# Designing an antibody Fv against a Maribacter DUF4174 protein

The target is a DUF4174 domain-containing protein from Maribacter: MRLSKIISTIILLTIAPMLYGQNITDYQWKNRLVFLVDDTIETPAMRSQLKSFLKQADALEDREILIIQLTPKEVVVYKRAKSKLSPDATYHHLSISKGFKGVLLVGKDGGVKLNRTFDVQPEVIFSLIDGMPMRKSELKKTKGNK

The starting Fv, numbered sequentially along each chain, is: VH: EVQLVESGGGLVQPGGSLRLSCAASGFTFSDSQFSWVRQAPGKGLEWVSVIQVVGSTKYADSVKGRFTISRHNSKNTLYLQMNSLRAEDTAVYYCARPGEGEIVWGQGTTVTVSS VL: DIVMTQSPSFLSASVGDRVTITCRASQGIFEFVAWYQQKPGKAPKLLIYAGDNLQSGVPSRFSGSGSGTEFTLTISSLQPEDFATYYCQQQYNYEVMTFGQGTKLEIK

This is the structural model for those sequences.
Amino acid sequence: MRLSKIISTIILLTIAPMLYGQNITDYQWKNRLVFLVDDTIETPAMRSQLKSFLKQADALEDREILIIQLTPKEVVVYKRAKSKLSPDATYHHLSISKGFKGVLLVGKDGGVKLNRTFDVQPEVIFSLIDGMPMRKSELKKTKGNK
Amino acid sequence: EVQLVESGGGLVQPGGSLRLSCAASGFTFSDSQFSWVRQAPGKGLEWVSVIQVVGSTKYADSVKGRFTISRHNSKNTLYLQMNSLRAEDTAVYYCARPGEGEIVWGQGTTVTVSS
Amino acid sequence: DIVMTQSPSFLSASVGDRVTITCRASQGIFEFVAWYQQKPGKAPKLLIYAGDNLQSGVPSRFSGSGSGTEFTLTISSLQPEDFATYYCQQQYNYEVMTFGQGTKLEIK
Repeated sequence: MRLSKIISTIILLTIAPMLYGQNITDYQWKNRLVFLVDDTIETPAMRSQLKSFLKQADALEDREILIIQLTPKEVVVYKRAKSKLSPDATYHHLSISKGFKGVLLVGKDGGVKLNRTFDVQPEVIFSLIDGMPMRKSELKKTKGNK
Repeated sequence: EVQLVESGGGLVQPGGSLRLSCAASGFTFSDSQFSWVRQAPGKGLEWVSVIQVVGSTKYADSVKGRFTISRHNSKNTLYLQMNSLRAEDTAVYYCARPGEGEIVWGQGTTVTVSS
Repeated sequence: DIVMTQSPSFLSASVGDRVTITCRASQGIFEFVAWYQQKPGKAPKLLIYAGDNLQSGVPSRFSGSGSGTEFTLTISSLQPEDFATYYCQQQYNYEVMTFGQGTKLEIK
């Protein structure tokens, strides 16, 4: 009876995440998302693009950006274990065409702000974010003692 | 400076057609989604249509099948083709660019559908 | 679809008053609501986004609160320039710009 309840509880907990899956809306109003999309996470283009962003770690953190590698087989949030995000659900949600290889920026509101093929300079992403009203408001809060 | 300027409004008879334009400047047009929002005289704001960065579109039920949103990225212009116009389509039409916490609005263009 | 319901439809107040406007969502949307001010002949102006975030350049007398399905815009000390129509807008589904019906705030 106690073992059966523990098994049922564990199964329910594991089934519940699998049934609903993690959704990119879980990041809405928390982070900006930069998706790096390719056939696998090991392609030369993926590695090169990821490396260019990682050289700008402070700029990523300042803008609350999470880097997410998206392939048909897996979704990996950089510096974490594999994500609970479903590849198929994420492709569908972001309207990503089959075979697309490139970069998407998803804003804090959950909308796609940029969709371009590799290679995208990180400064393009940062300038786009810095031009948004929310980013300007964030910067004013940081400088609150004027 | 980010600007959205609507044009193409006017007086039209029921069953007629109009094409609204929205000229954009001060940002990369091809990297933006856009919406049309309308406001009938003395009424609230009503969402009409959206076109996303990847070109996919959605419409309010009240205009589906009659209105078509489109964009011309090299001209930095958003369009709303309105066919089979009805009296209830009378409104000020705004083009809108959603940011992350703000909608950037144009000044609006007035469409009047009357005999 | 998410429906936003505002109350009251009309509000009469004096300069210096504290004013409260309420918005209810037809489903849970976390804190994801915006508040807009609109004056006659003008496009709406953003005041508050994502629940309680004050837009740059908006006076601190404006504040937003609430979560789930019930949200409130508060003006702590009403000024002459605050007489306008106010709209809530859901920010949960980014593809659709659903607004409340509006609250017209008039000077007494």

Every structure and every effect on binding here is a computational prediction, not a measurement.

## Trial 1

Problem: Heavy-chain Gly99 hydrogen-bonds through its backbone to target Lys113, and Gly101 grazes target Trp29 and Met134. Between them, Glu100 salt-bridges target Arg32 and bonds to the Lys108 backbone. Would Gly99 to Ser, Glu100 to Lys and Gly101 to Arg be a gain or a loss for binding?

Solution: A large predicted loss. The variant cannot be placed reliably on the target. Positive charges near target Arg32 and Lys113 may be repelled, though no change is isolated.

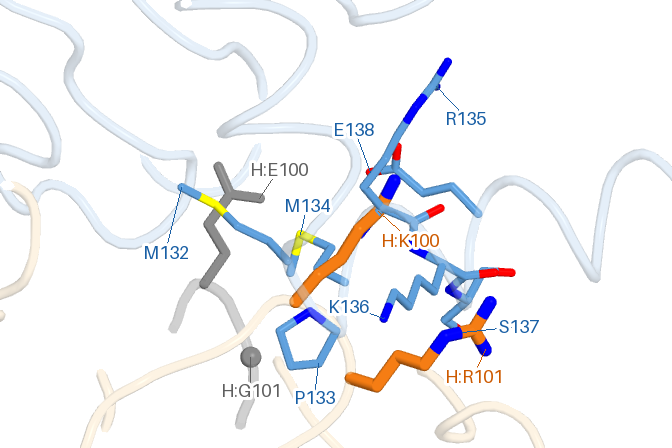
Heavy-chain Glu100 to Lys and Gly101 to Arg, laid onto the parent's pose, with old side chains gray, new ones orange and target Met132 through Glu138 blue. These views use one predicted model apiece and draw its polar contacts as dashes; only those that persist from model to model count as bonds in the text.

## Trial 2

Problem: Heavy-chain Gly99 bonds to target Lys113, while light-chain Gln91 bonds through its backbone to target Gln28 and rests against Trp29. Assuming a variant with Gly99 to His and Gln91 to Val were built, would it beat the parent?

Solution: Probably not; it is predicted to fall far short. No dependable pose emerges, so contacts cannot show which change is responsible.

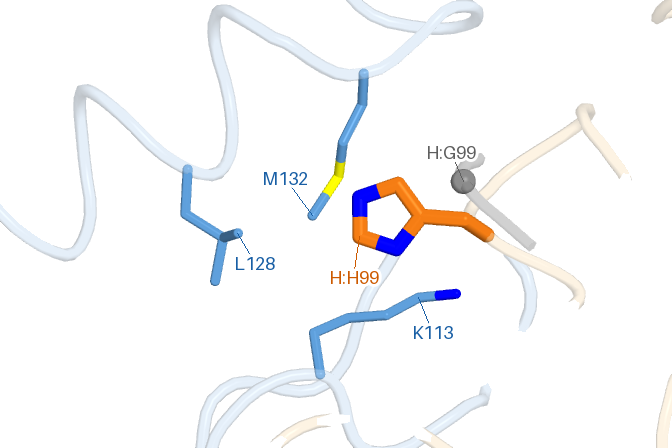
Heavy-chain Gly99 to His, near target Lys113, Leu128 and Met132.

## Trial 3

Problem: Suppose heavy-chain Gly99, bonded to target Lys113, changes to Asn, and light-chain framework Tyr49, against target Met134, changes to Phe. Would that be an upgrade?

Solution: No, the prediction is more of a wash. Asn99 makes only glancing contacts, and Phe49 still meets target Met134, suggesting that this contact needs no hydroxyl. The parent stays.

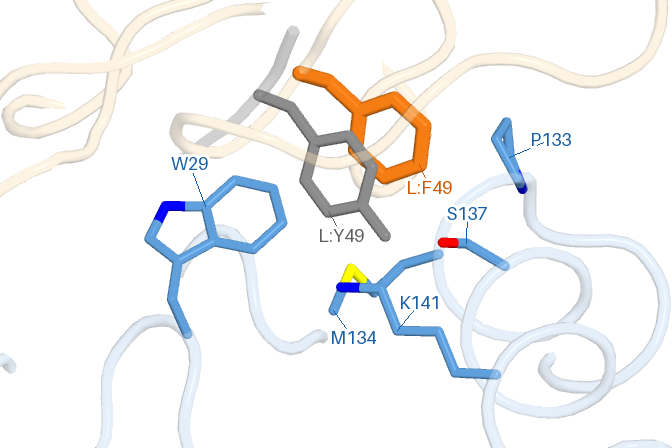
Light-chain Tyr49 to Phe, near target Trp29, Pro133 and Met134.

## Trial 4

Problem: Light-chain Tyr92, in CDR-L3, hydrogen-bonds through its backbone to target Gln28. Does Tyr92 to Leu weaken or strengthen the binder's grip?

Solution: It strengthens the predicted grip, and this variant becomes the parent. Leu92 keeps the backbone bond, while heavy-chain Gly99 loses its bond to target Lys113. These contacts do not explain the gain.

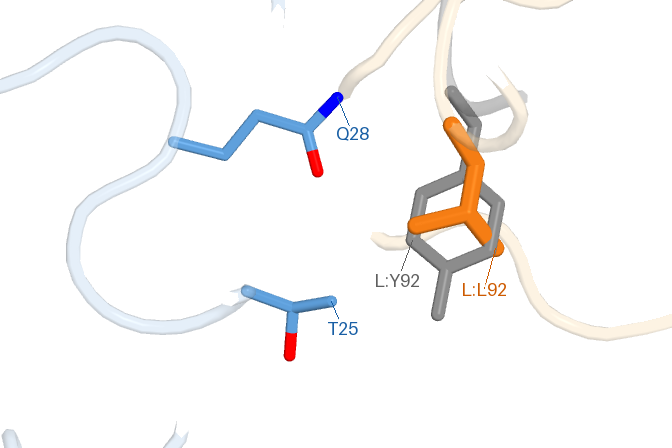
Light-chain Tyr92 to Leu, near target Thr25 and Gln28.

## Trial 5

Problem: Heavy-chain Gln33, in CDR-H1, has no steady target contact, and Gly99 now only brushes target Asp109 and Lys113. Is a variant with Gln33 to Arg and Gly99 to Tyr worse at binding than the parent?

Solution: Yes, it is predicted to be far worse. Its placement is uncertain. This parent may struggle to accommodate both larger side chains, but neither can be blamed alone.

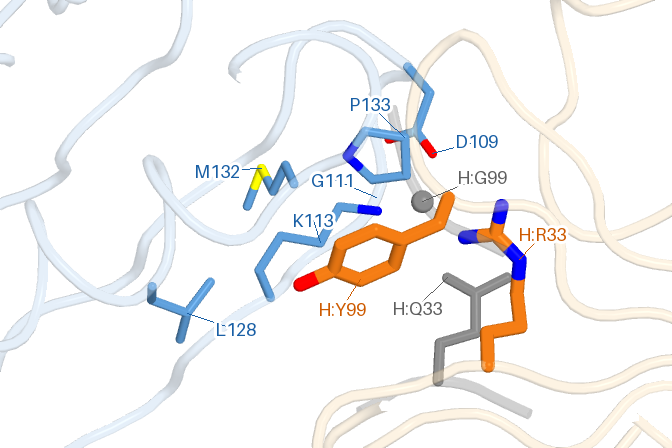
Heavy-chain Gln33 to Arg and Gly99 to Tyr, near target Asp109, Lys113, Met132 and Pro133.

## Trial 6

Problem: Light-chain Tyr94 lies against target Gly110 and Gly111 and hydrogen-bonds to the His93 backbone. Heavy-chain Gln33 has no steady partner. Does Tyr94 to Phe, together with Gln33 to Arg, hurt binding?

Solution: Yes, it hurts predicted binding. Phe94 keeps the packing but lacks the hydroxyl for the hydrogen bond. Arg33 salt-bridges target Asp109 but sits near the positive Lys113. The lost bond or the repulsion could outweigh the bridge in this parent.

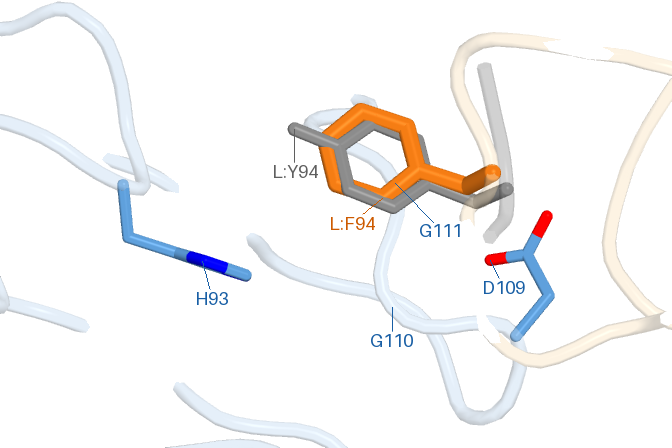
Light-chain Tyr94 to Phe, near target His93, Gly110 and Gly111.

## Trial 7

Problem: Heavy-chain Asp31 salt-bridges target Arg116 and contacts Leu128. Light-chain Phe30 has no steady contact, and Ala50 meets target Trp29. Would Asp31 to Gly, Phe30 to Lys and Ala50 to Ile be a gain or a loss?

Solution: Neither one, by prediction, so the parent stays. Lys30 hydrogen-bonds to target Thr25 and salt-bridges Asp26, Ile50 still meets target Trp29, and Gly31 gives up the bridge to target Arg116. The pose shifts, drawing light-chain Tyr49 off target Trp29 and Met134. Gains and losses plausibly cancel.

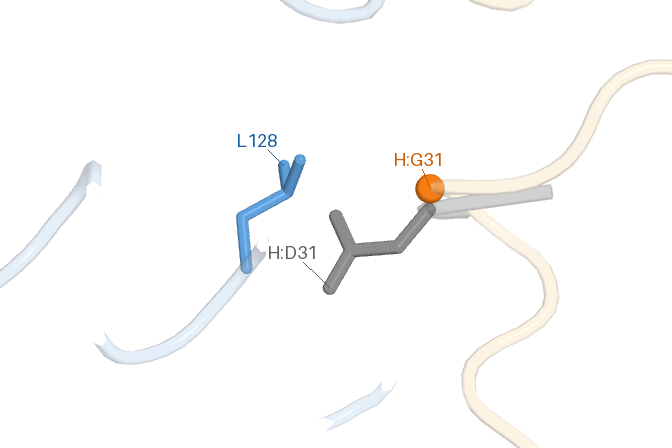
Heavy-chain Asp31 to Gly near target Leu128, with the parent laid onto the new pose.

## Trial 8

Problem: Heavy-chain Gly99 skims target Asp109 and Lys113. Light-chain Phe30 lacks a steady partner, and Tyr94 contacts target His93, Gly110 and Gly111. Assuming a variant with Gly99 to Tyr, Phe30 to Lys and Tyr94 to Phe were built, would it beat the parent?

Solution: Most likely, yes; it is predicted to bind better and becomes the parent. Tyr99 lies against target Lys113, Met132 and Pro133. Lys30 bonds to target Thr25 and pairs with Asp26, while Phe94 covers target Asp109 through Gly111 without the His93 bond. Added ring packing and complementary charge probably help, though the changes share the credit.

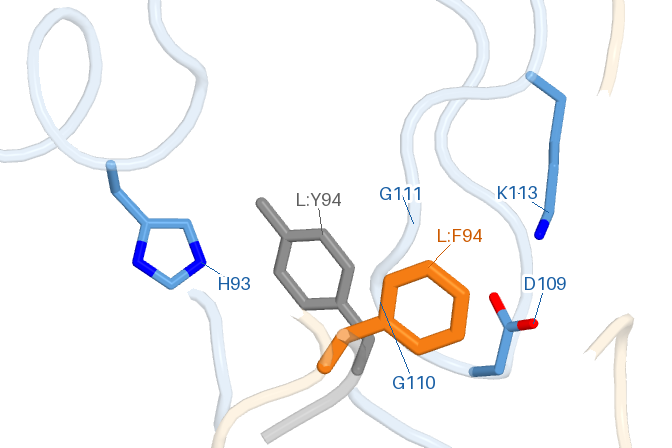
Light-chain Tyr94 to Phe, near target His93, Asp109, Gly110 and Gly111.

## Trial 9

Problem: Heavy-chain Asp31 now only grazes target Val112, Lys113 and Leu128, and heavy-chain Gln33 remains unengaged. Suppose Asp31 to Gly and Gln33 to Arg are swapped in. Would that be an upgrade?

Solution: Yes, a predicted upgrade, and both changes carry forward. Gly31 makes little contact, and Arg33 again salt-bridges target Asp109 near Lys113. Heavy-chain Glu100 gains a bond to the target Asp109 backbone, despite their like charges, and loses its bridge to target Arg32. Arg33 may ease that meeting of acids, but its earlier results suggest that its value depends on its surroundings.

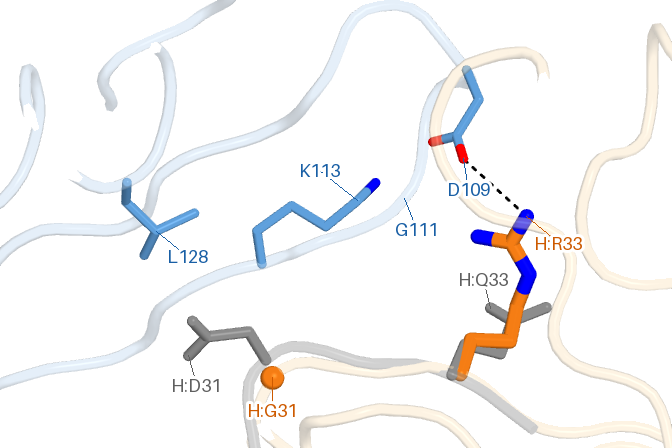
Heavy-chain Asp31 to Gly and Gln33 to Arg, near target Asp109, Lys113 and Leu128.

## Trial 10

Problem: Heavy-chain Gly31 brushes target Val112 and Lys113, and light-chain Lys30 holds target Thr25 and Asp26. Do Gly31 to Asp and Lys30 to Gly weaken or strengthen the grip?

Solution: They greatly weaken the modelled grip. Asp31 adds little, and Gly30 has no steady contact. Hydrogen bonds also vanish from heavy-chain Ser56 to target Ser95 and from light-chain Leu92 to target Gln28. Losing the lysine's polar contacts is a likely cause, though it is not tested alone.

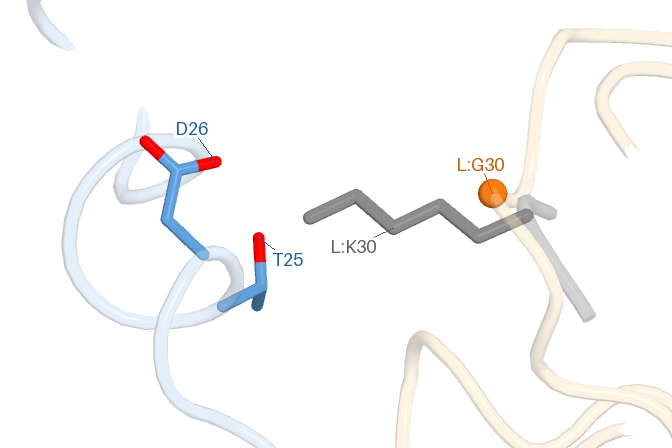
Light-chain Lys30 to Gly, near target Thr25 and Asp26.

## Trial 11

Problem: Light-chain Asn93, in CDR-L3, makes no lasting target contact. Is the Asn93 to Ile variant worse at binding than the parent?

Solution: No, it is predicted to be equivalent, and the parent stays. Ile93 is also unengaged, which probably explains why polarity matters little here.

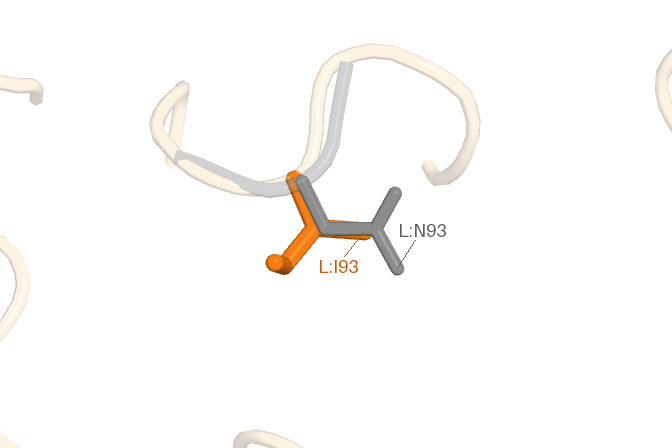
Light-chain Asn93 to Ile, with no target residue close enough to draw.

## Trial 12

Problem: Light-chain Glu31, in CDR-L1, has no steady partner on the target. Does Glu31 to Gln hurt binding?

Solution: No, computed binding is essentially unchanged, and the change is not kept. Gln31 finds no partner either, so the charge seems dispensable.

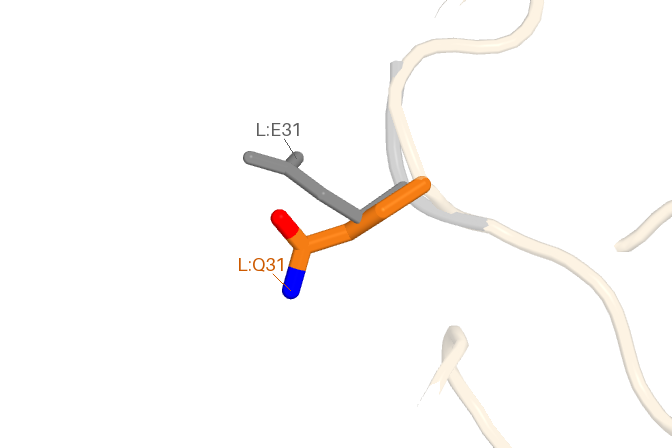
Light-chain Glu31 to Gln, with no target residue near enough to show.

## Trial 13

Problem: Heavy-chain Gly31 lightly contacts target Val112 and Lys113. Would Gly31 to Trp be a gain or a loss?

Solution: A predicted loss. Trp31 reaches target Leu114 and Leu128, a seemingly suitable hydrophobic match, so the contacts do not explain the result. The bulky ring may strain the loop.

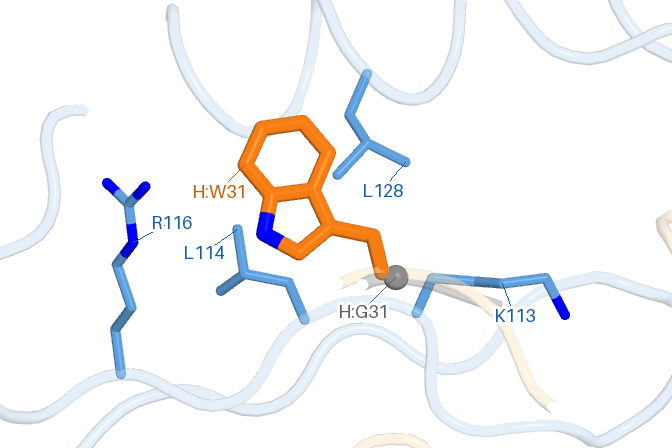
Heavy-chain Gly31 to Trp, near target Lys113, Leu114, Arg116 and Leu128.

## Trial 14

Problem: Light-chain Ala50 sits against target Trp29, while light-chain Glu31 and Glu95 lack steady contacts. Assuming a variant with Glu31 to Gln, Ala50 to Ile and Glu95 to Phe were built, would it beat the parent?

Solution: Probably not; it is expected to fall far short. Gln31 and Phe95 stay unengaged, and Ile50 meets target Met134 instead of Trp29. Light-chain Lys30 loses its bonds to target Thr25, and light-chain Phe32 leaves target Gln28. Ile50 may displace the light chain here, but it appears without net loss in trial 7, and Phe95 could act indirectly.

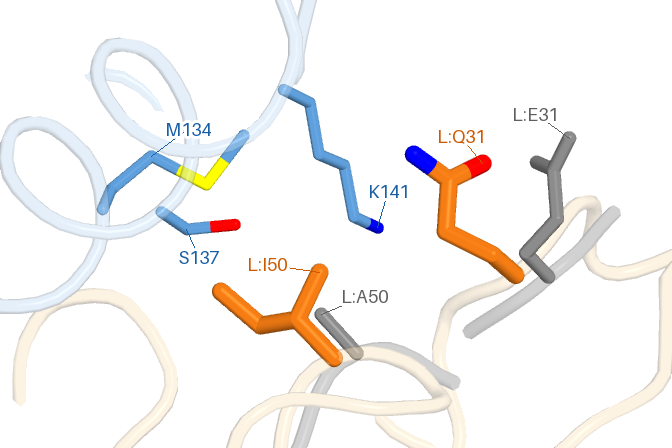
Light-chain Ala50 to Ile and Glu31 to Gln, with target Met134, Ser137 and Lys141 and the parent laid onto the new pose.

## Trial 15

Problem: Heavy-chain Ser56 bonds to target Ser95. Heavy-chain Glu100 salt-bridges target Lys113 and bonds to the backbones of Lys108, Asp109 and Met134. Light-chain Leu92 contacts target Thr25 and Gln28. Suppose Ser56 to His, Glu100 to Pro and Leu92 to Val are swapped in. Would that be an upgrade?

Solution: No, a steep predicted downgrade, with no trustworthy pose. Proline has neither a carboxylate nor a backbone NH, so it probably dismantles the Glu100 network, although the other changes may contribute.

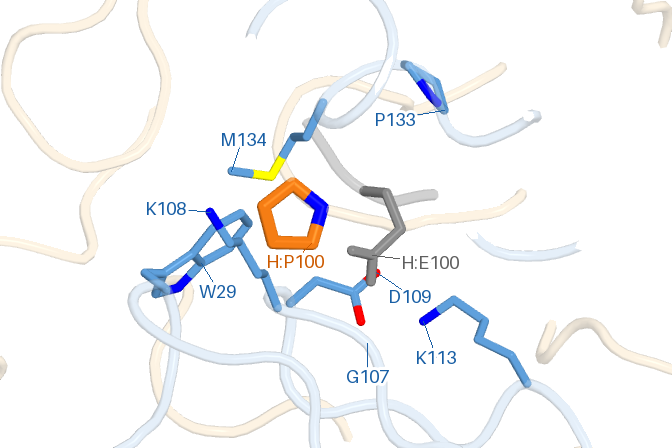
Heavy-chain Glu100 to Pro, laid onto the parent's pose near target Lys108, Asp109, Lys113 and Met134.

## Trial 16

Problem: Light-chain Leu92 rests on target Thr25 and bonds through its backbone to target Gln28. Does Leu92 to Tyr weaken or strengthen the grip?

Solution: Neither; the predicted grip is essentially unchanged, and Leu92 stays. Tyr92 keeps those contacts and adds a hydrogen bond to target Thr25. Leucine's advantage in trial 4 apparently depends on the rest of the design.

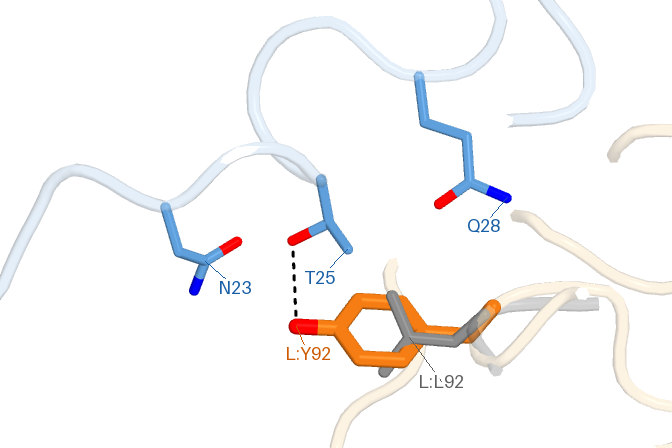
Light-chain Leu92 to Tyr, near target Asn23, Thr25 and Gln28.

## Trial 17

Problem: Heavy-chain Val53 presses against target Val112 and Lys113, which heavy-chain Gly31 only skims. Heavy-chain Tyr99 covers target Lys113, Met132 and Pro133. Is a variant with Gly31 to Asn, Val53 to Tyr and Tyr99 to Gly worse than the parent?

Solution: Yes, its predicted binding is far worse. Tyr53 bonds to target Asn115, but Asn31 and Gly99 make only faint contacts. Heavy-chain Val54 and Ser56 lose target Asn115 and Ser95, respectively. Removing the ring at 99 and crowding CDR-H2 may both contribute.

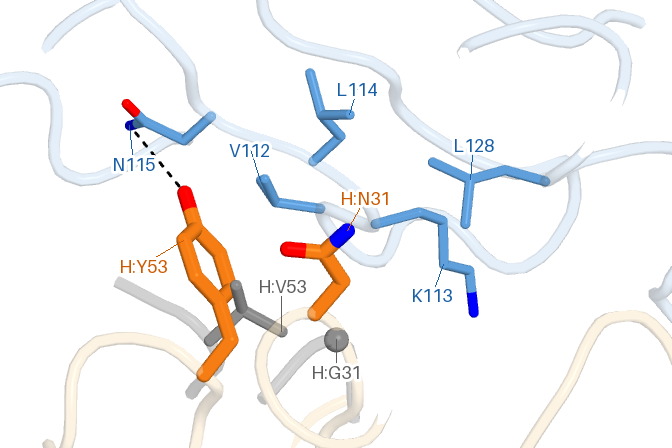
Heavy-chain Val53 to Tyr and Gly31 to Asn, near target Val112, Lys113, Asn115 and Leu128.

## What this target wants from a binder

The best design comes from trial 9 and is predicted to bind far better than the start: VH: EVQLVESGGGLVQPGGSLRLSCAASGFTFSGSRFSWVRQAPGKGLEWVSVIQVVGSTKYADSVKGRFTISRHNSKNTLYLQMNSLRAEDTAVYYCARPYEGEIVWGQGTTVTVSS VL: DIVMTQSPSFLSASVGDRVTITCRASQGIKEFVAWYQQKPGKAPKLLIYAGDNLQSGVPSRFSGSGSGTEFTLTISSLQPEDFATYYCQQQLNFEVMTFGQGTKLEIK

It carries heavy-chain Asp31 to Gly, Gln33 to Arg and Gly99 to Tyr, with light-chain Phe30 to Lys, Tyr92 to Leu and Tyr94 to Phe. Its interface is modelled with confidence.

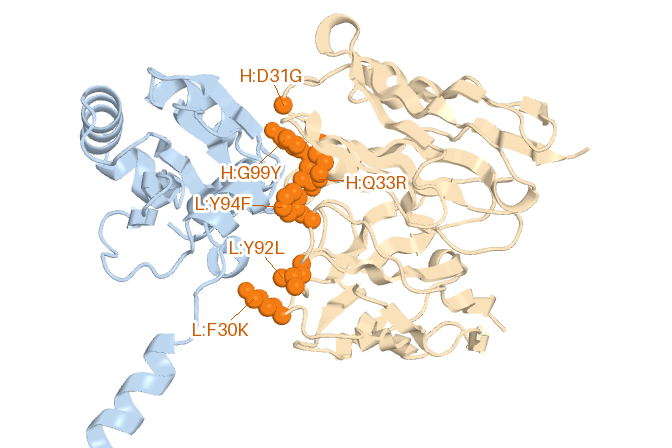
The final complex, with the target pale blue, the binder pale orange and side chains that differ from the start as orange spheres.

On the heavy chain, the predictions favor glutamate at 100 to engage target Lys113 and the Lys108 and Asp109 backbones. They favor tyrosine at 99 against target Met132 and Pro133, and arginine at 33 beside target Asp109, although this pair fares badly without the accompanying changes. Compact residues at 53, 54 and 56 meet target Val112, Asn115 and Ser95.

On the light chain, they favor lysine at 30 for target Thr25 and Asp26, and an aromatic ring at 94 over target Gly110 and Gly111. Light-chain Phe32, Tyr49, Ala50 and Gln91 surround target Trp29. Position 92 holds target Gln28 through its backbone and, in the final design, accepts leucine or tyrosine.

The predictions disfavor tryptophan at heavy-chain 31. On evidence from combined changes only, they also disfavor lysine or proline at heavy-chain 100, and trimming light-chain Lys30 or heavy-chain Tyr99 to glycine.